Side-chain changes in a nanobody against a Corynebacterium DUF2383 protein

The site on this DUF2383 domain-containing protein from Corynebacterium is a helical surface where glycine and alanine lie among larger nonpolar residues and several lysines. A binder has to complement both the smallest side chains and long, flexible, charged ones. The binder here is a 126-residue nanobody, and both chains are numbered sequentially rather than by an antibody scheme. Every structure and every statement about binding comes from prediction, not measurement.

Target sequence: MTDLKSTLTGANRDAVVSDMAAFIESSVSGLSGFTGMAIKGAVGAARKADQNVISKGVNRLLPEFADALDPHWRSYRENGAHSGFGDYLEEHHTEVTDSILAVADRNADSIDQPAVAKVYSSVRGKLTGIINDHLGGLGSVIEKHAA

Starting nanobody: EVQLQASGGGLVQAGGSLRLSCAASGRISELSFMAWFRQAPGKEREFVTAISWSGDVTSYTDSVKGRFTISRDNAKNTVYLEMNSLKPEDTAVYYCATVSILTLLTSDDLTNAEYWGQGTQVTVSS

Backbone model:
Amino acid sequence: MTDLKSTLTGANRDAVVSDMAAFIESSVSGLSGFTGMAIKGAVGAARKADQNVISKGVNRLLPEFADALDPHWRSYRENGAHSGFGDYLEEHHTEVTDSILAVADRNADSIDQPAVAKVYSSVRGKLTGIINDHLGGLGSVIEKHAA
Amino acid sequence: EVQLQASGGGLVQAGGSLRLSCAASGRISELSFMAWFRQAPGKEREFVTAISWSGDVTSYTDSVKGRFTISRDNAKNTVYLEMNSLKPEDTAVYYCATVSILTLLTSDDLTNAEYWGQGTQVTVSS
């Protein structure tokens, strides 16, 4: 079984990055409440500085992301109980979301800008619920490119 | 330091319209929203609407949706509130303020804004 990192960062990497960036943008646009306002505001400010900031972030993190999800992808492929990877991720949301947040946390340790670091630390406790709510779509994007 | 000056209030009949302006002196953070609050006599100050620095994220309290529109002009460092179909219950002193993204993430009470303008009175007669 080819590992997920090799599959997603190979010949179709640009398409993976494009689809993932679009998924993130759609997910952010659907957020509600004061937390949703804050995240949308921060993303809007970042996009004013660089309109490709989401695509660049996805491209940069994709190898670590794929490595973090690889055990979950393998378990899904080895067990035929689920109709799709998104359904698998939702059923295993605690372990999956912890894997995703471990990547985010490691990369947040290298943030040089104090204001950005403070925004991350303030939103971090809310990310679990947000990620859990979007695991279905995440799994669909990954499976589209990894199958 | 930022100073905010709200203007454009006045007396209007129910069903009428007003346009409020909030001019900022100083730099507004990219990590903040410009917001309007209002305070009716004997009541607590309440959130009305906010707009992000980029201008593309807006929020409205339910009682004003469809009637009020917030906009901003960053070249003039000014935020506007178009108020249409005004009702007597819209009578209040209207305040503009800056609300940081950190306040949105950490607080249930947006009146912990960074900077406040002086109010402008809106009176809607029946």

The first trial makes I101T in CDR3, where the binder's Ile101 rests against target Ala38, Gly41 and Ala42. With this change, the binder is predicted to end up binding far worse, and the starting design is kept. The variant has no reliable pose. Threonine is shorter and carries a hydroxyl, so it probably covers these small residues poorly and finds no polar partner among their side chains.

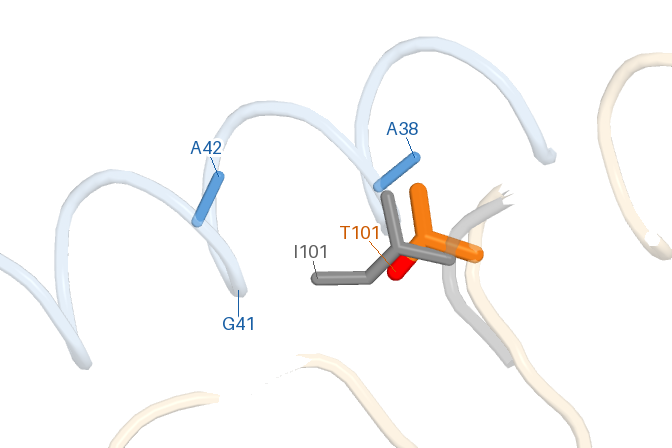
I101T laid onto the starting pose near target Ala38, Gly41 and Ala42, with the old side chain gray, the new one orange and target residues blue. Each close-up shows one of several predicted models, with close polar atoms joined by dashes; the discussion ignores those that don't recur across predictions.

Next, L104I alters a CDR3 leucine that contacts target Phe34, Met37 and Ala38. For binding to the target, the change is predicted to be beneficial, and it is carried forward. Ile104 keeps Phe34 and Ala38 but leaves Met37. The binder's framework Phe47 now reaches Phe34 and its Ala50 reaches Met37, while its Ser54 and Leu105 lose some packing. Branching closer to the backbone may let the surrounding residues settle better against the target.

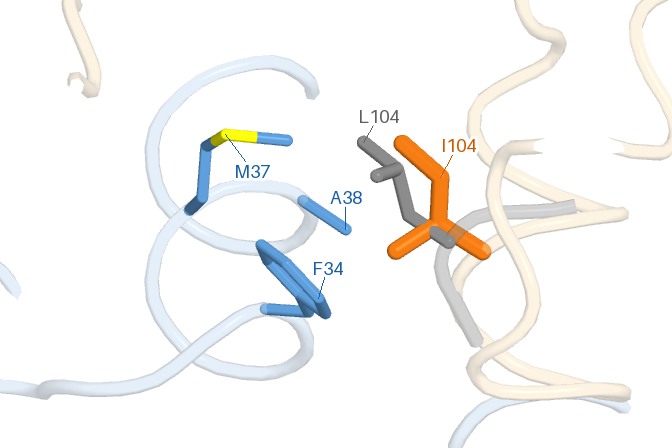
L104I with target Phe34, Met37 and Ala38.

L31F enlarges a CDR1 residue that only grazes target Ala42, Ala45, Ala115 and Val119. The variant is predicted to preserve affinity, and the best design so far stands. The new ring packs against Ala42 and Ala45, so there appears to be room for it, but the added contact brings no evident gain.

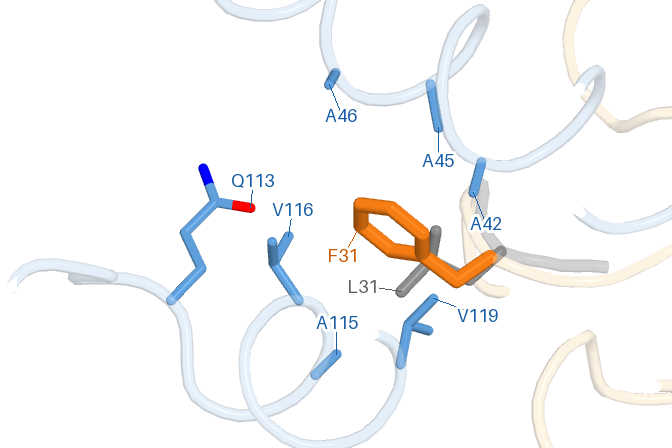
L31F with nearby target residues including Ala42, Ala45, Ala115 and Val119.

L105H replaces a CDR3 leucine that lies against target Ala38, Ser122 and Val123 and hydrogen-bonds to Lys126 through its backbone. Were the binder to take on this change, the predicted result would be a large loss of binding, so leucine stays. His105 retains only Ser122, and the hydrogen bond disappears. A flat, polar ring probably fits poorly where the aliphatic side chain bridges two stretches of target helix.

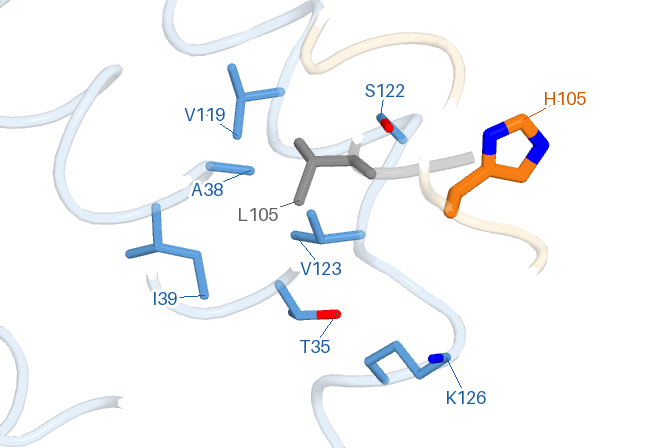
L105H with target residues including Ala38, Ser122, Val123 and Lys126.

In CDR2, W53A removes a tryptophan ring that leans on target Lys48. Adding this change should make binding no different, and it is not adopted. Ala53 has no lasting contact, but the binder's Glu30 forms a salt bridge with Lys48 and its Leu31 packs against target Val119. The ring may contribute little, or these new contacts may make up for it.

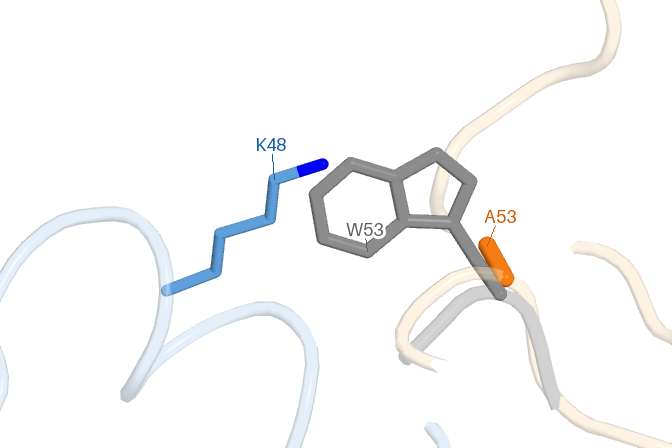
W53A with target Lys48.

L105D puts a carboxylate in place of the binder leucine that contacts target Ala38, Ser122, Val123 and Lys126. Per the model, it probably impairs recognition of the target, and it is dropped. Asp105 only brushes Ser122 and makes no salt bridge with Lys126. The pose shifts, and among other rearrangements the binder's Ile101 loses target Ala38. As with histidine, the likely cause is a polar group in a spot suited to hydrocarbon.

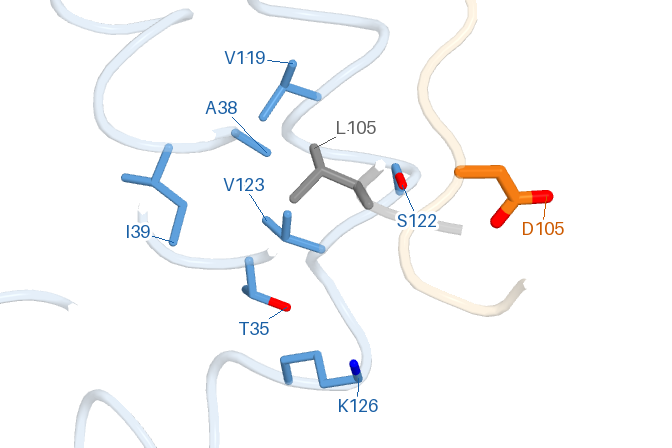
L105D with target residues including Ala38, Val123 and Lys126.

I104D changes the binder isoleucine that sits against target Phe34 and Ala38. The binder ends up with far worse predicted binding, and isoleucine is retained. No dependable pose emerges. Both leucine and isoleucine support an interface here, which suggests that the position needs nonpolar bulk and that stripping water from a charge beside Phe34 is too costly.

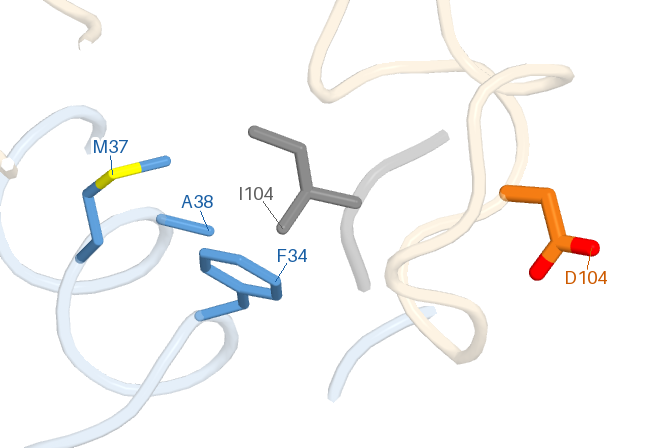
I104D laid onto the earlier design's pose near target Phe34, Met37 and Ala38.

S54F acts on a CDR2 serine in contact with target Lys48. Its predicted effect on binding is beneficial, and the variant, L104I+S54F, becomes the best design so far. Phe54 packs against both Ala45 and Lys48, while the binder's Trp53 gives up its contact with that lysine. The ring plausibly covers the alanine's methyl group and the hydrocarbon stem of the lysine better than a serine can.

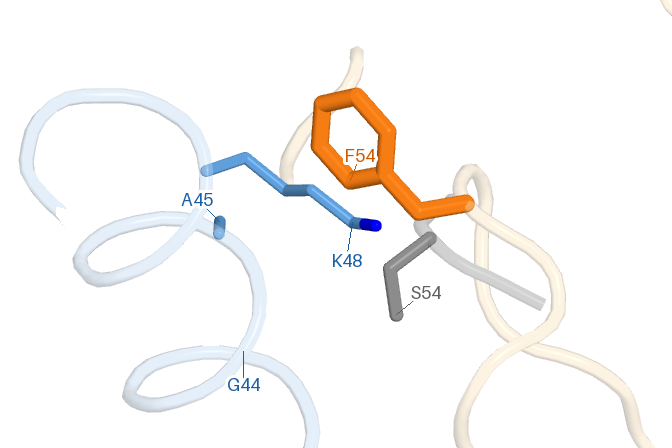
S54F with target Gly44, Ala45 and Lys48.

D108G removes the side chain of a CDR3 aspartate that hydrogen-bonds to target Thr35. The model classes this variant as affinity-preserving, and it is set aside. Gly108 only skims target Phe34. The binder's Leu105 gains target Thr35 and Ile39 but loses Ser122, and its Leu31 takes over target Lys118 from Leu102. The hydrogen bond seems dispensable, perhaps because water can satisfy the same groups.

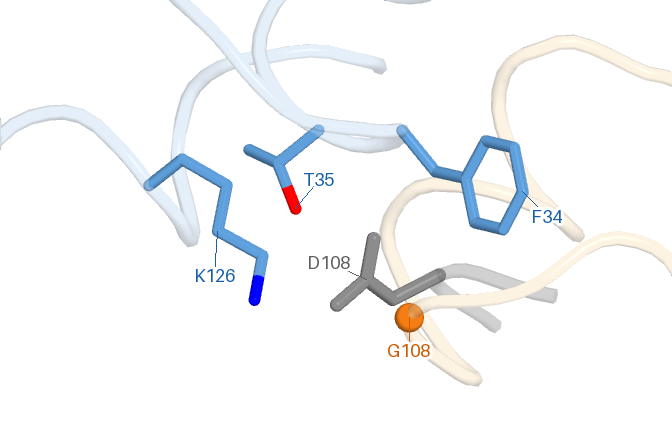
D108G with target Phe34, Thr35 and Lys126.

L110V shortens a CDR3 leucine that now touches target Phe34 and Met37. If the binder took on this change, the expected result would be essentially unchanged binding, so the best design so far remains. Val110 keeps Phe34 and loses Met37, while the binder's Thr106 picks up target Ser122. Other binder residues already cover Met37, which may explain why the shorter side chain suffices.

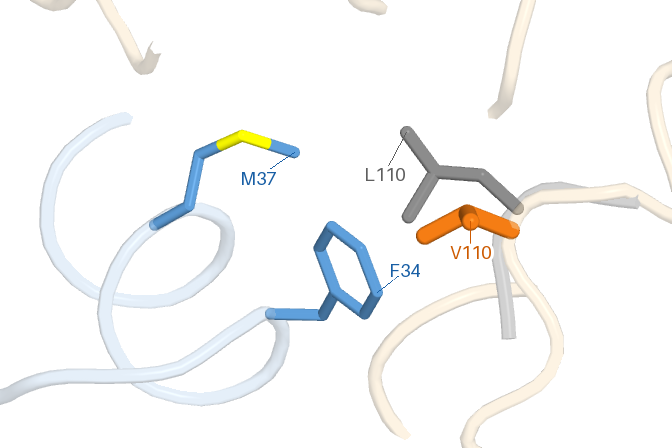
L110V with target Phe34 and Met37.

L102V trims another CDR3 leucine, this one lying against target Lys118 and Val119. Adding it should make binding tighter, according to the prediction, and it joins L104I+S54F. Val102 keeps both partners, and the binder's Leu105 regains target Thr35. A compact, branched side chain may seat the loop more comfortably, though the nearly unchanged contacts do not establish a cause.

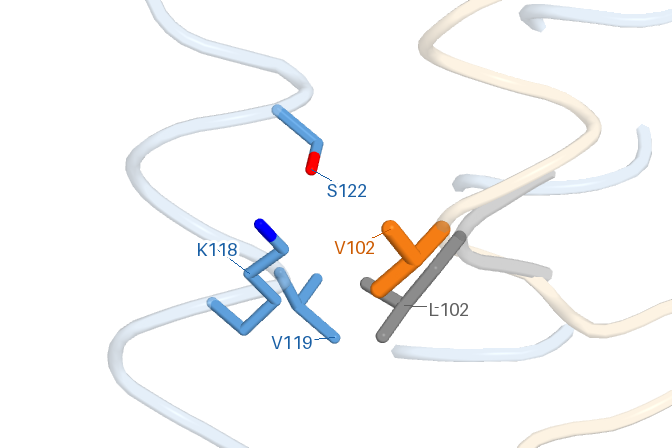
L102V with target Lys118, Val119 and Ser122.

F33T replaces a CDR1 ring that spans target Met37, Ala38 and Gly41. The model indicates that this probably impairs recognition severely, and phenylalanine stays. Thr33 reaches only Met37, and the binder's Ile101 loses target Gly41 and Ala42. New hydrogen bonds from the binder's Asp108 to the backbone of target Phe34 and Thr35 do not compensate. The ring likely both covers the helix and braces Ile101.

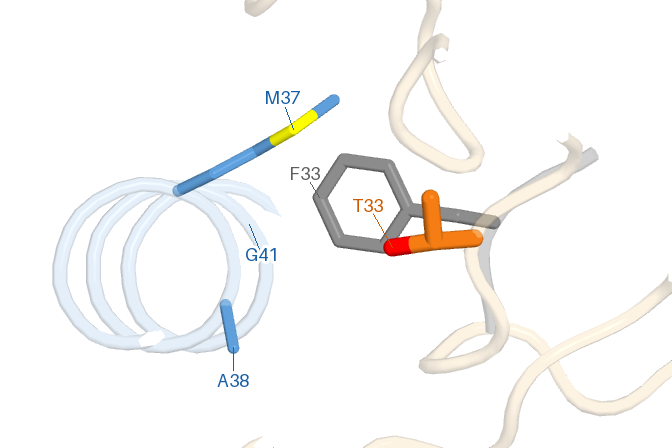
F33T with target Met37, Ala38 and Gly41.

L31I changes the branching of the CDR1 leucine, which lightly touches target Ala45, Ala115 and Val119. Here the binder ends up binding worse in the prediction, and the change is discarded. Ile31 makes no persistent target contact. Since phenylalanine was tolerated in an earlier design, the position may prefer side chains that branch farther from the backbone, but such faint contacts explain little.

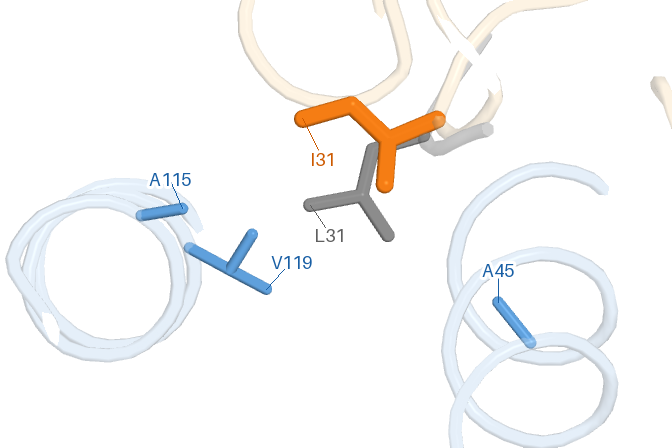
L31I with target Ala45, Ala115 and Val119.

D108G is then tried on the design carrying L102V, where the binder's Asp108 is only marginally in contact with target Phe34 and Thr35. For binding to the target, the change is predicted to be neutral, and it is not kept. Gly108 again just grazes Phe34, supporting the view that this side chain contributes little.

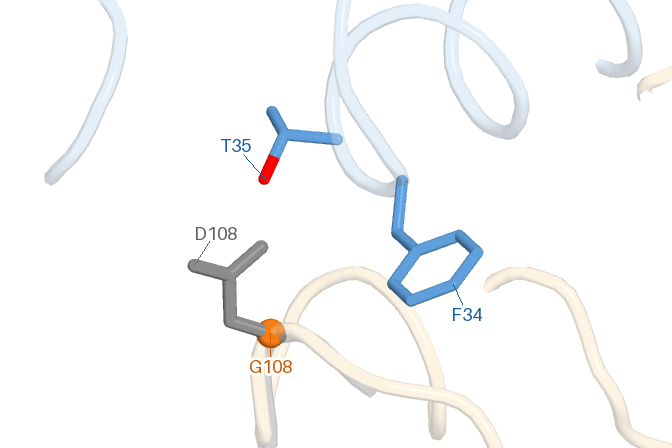
D108G in the design carrying L102V, with target Phe34 and Thr35.

D56F places a ring at a CDR2 aspartate that makes only glancing contact with target Gly44. The variant is predicted to lower affinity, and aspartate is retained. Phe56 finds no stable partner, and the binder's Phe54 loses target Ala45, although its Leu31 gains target Ala115. The substitution may disturb the loop that positions Phe54 while offering no packing of its own.

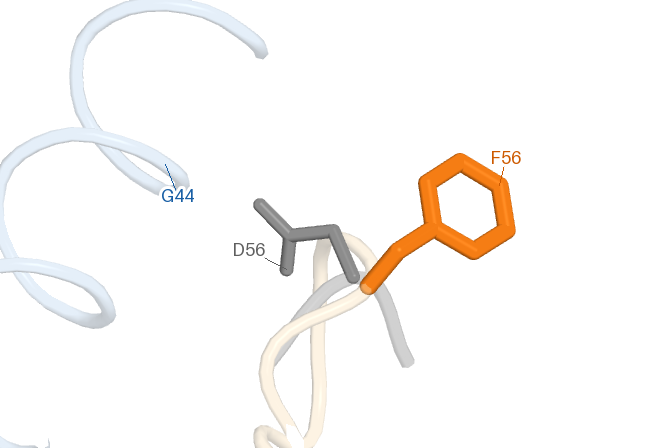
D56F with target Gly44.

The best design overall is S54F+L102V+L104I. Its modelled interface is confident, and it is predicted to bind far better than the starting nanobody.

Final nanobody: EVQLQASGGGLVQAGGSLRLSCAASGRISELSFMAWFRQAPGKEREFVTAISWFGDVTSYTDSVKGRFTISRDNAKNTVYLEMNSLKPEDTAVYYCATVSIVTILTSDDLTNAEYWGQGTQVTVSS

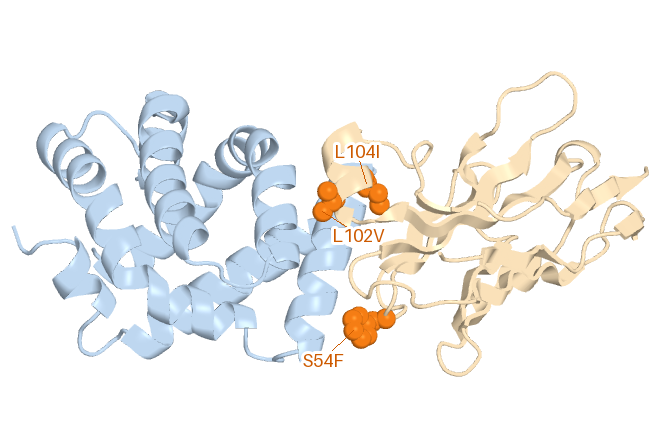
The final complex, with the target pale blue, the binder pale orange and the side chains that differ from the start as orange spheres.

For this target, the predictions favor close nonpolar packing along the helical surface from Phe34 to Ala42. Binder positions 33, 101, 104 and 105 carry the interface. Phe33 supplies a ring over target Met37, Ala38 and Gly41, and Ile101 an aliphatic cover for Ala38, Gly41 and Ala42. Isoleucine is preferred to leucine at 104, beside target Phe34, and Leu105 links target Ala38 to Ser122 and Val123 while its backbone hydrogen-bonds to Lys126. Around this core, the predictions favor phenylalanine at binder position 54, against target Ala45 and Lys48, and valine at 102, against target Lys118 and Val119.

Binder positions 53, 108 and 110 tolerate the smaller residues tried, and 31 accepts leucine or phenylalanine. The predictions argue against polar or charged replacements at the core positions, even near a target lysine, and against isoleucine at 31 or phenylalanine at 56. Added hydrophobic bulk is not enough by itself: what the predictions favor is a side chain whose shape fits the surface it faces.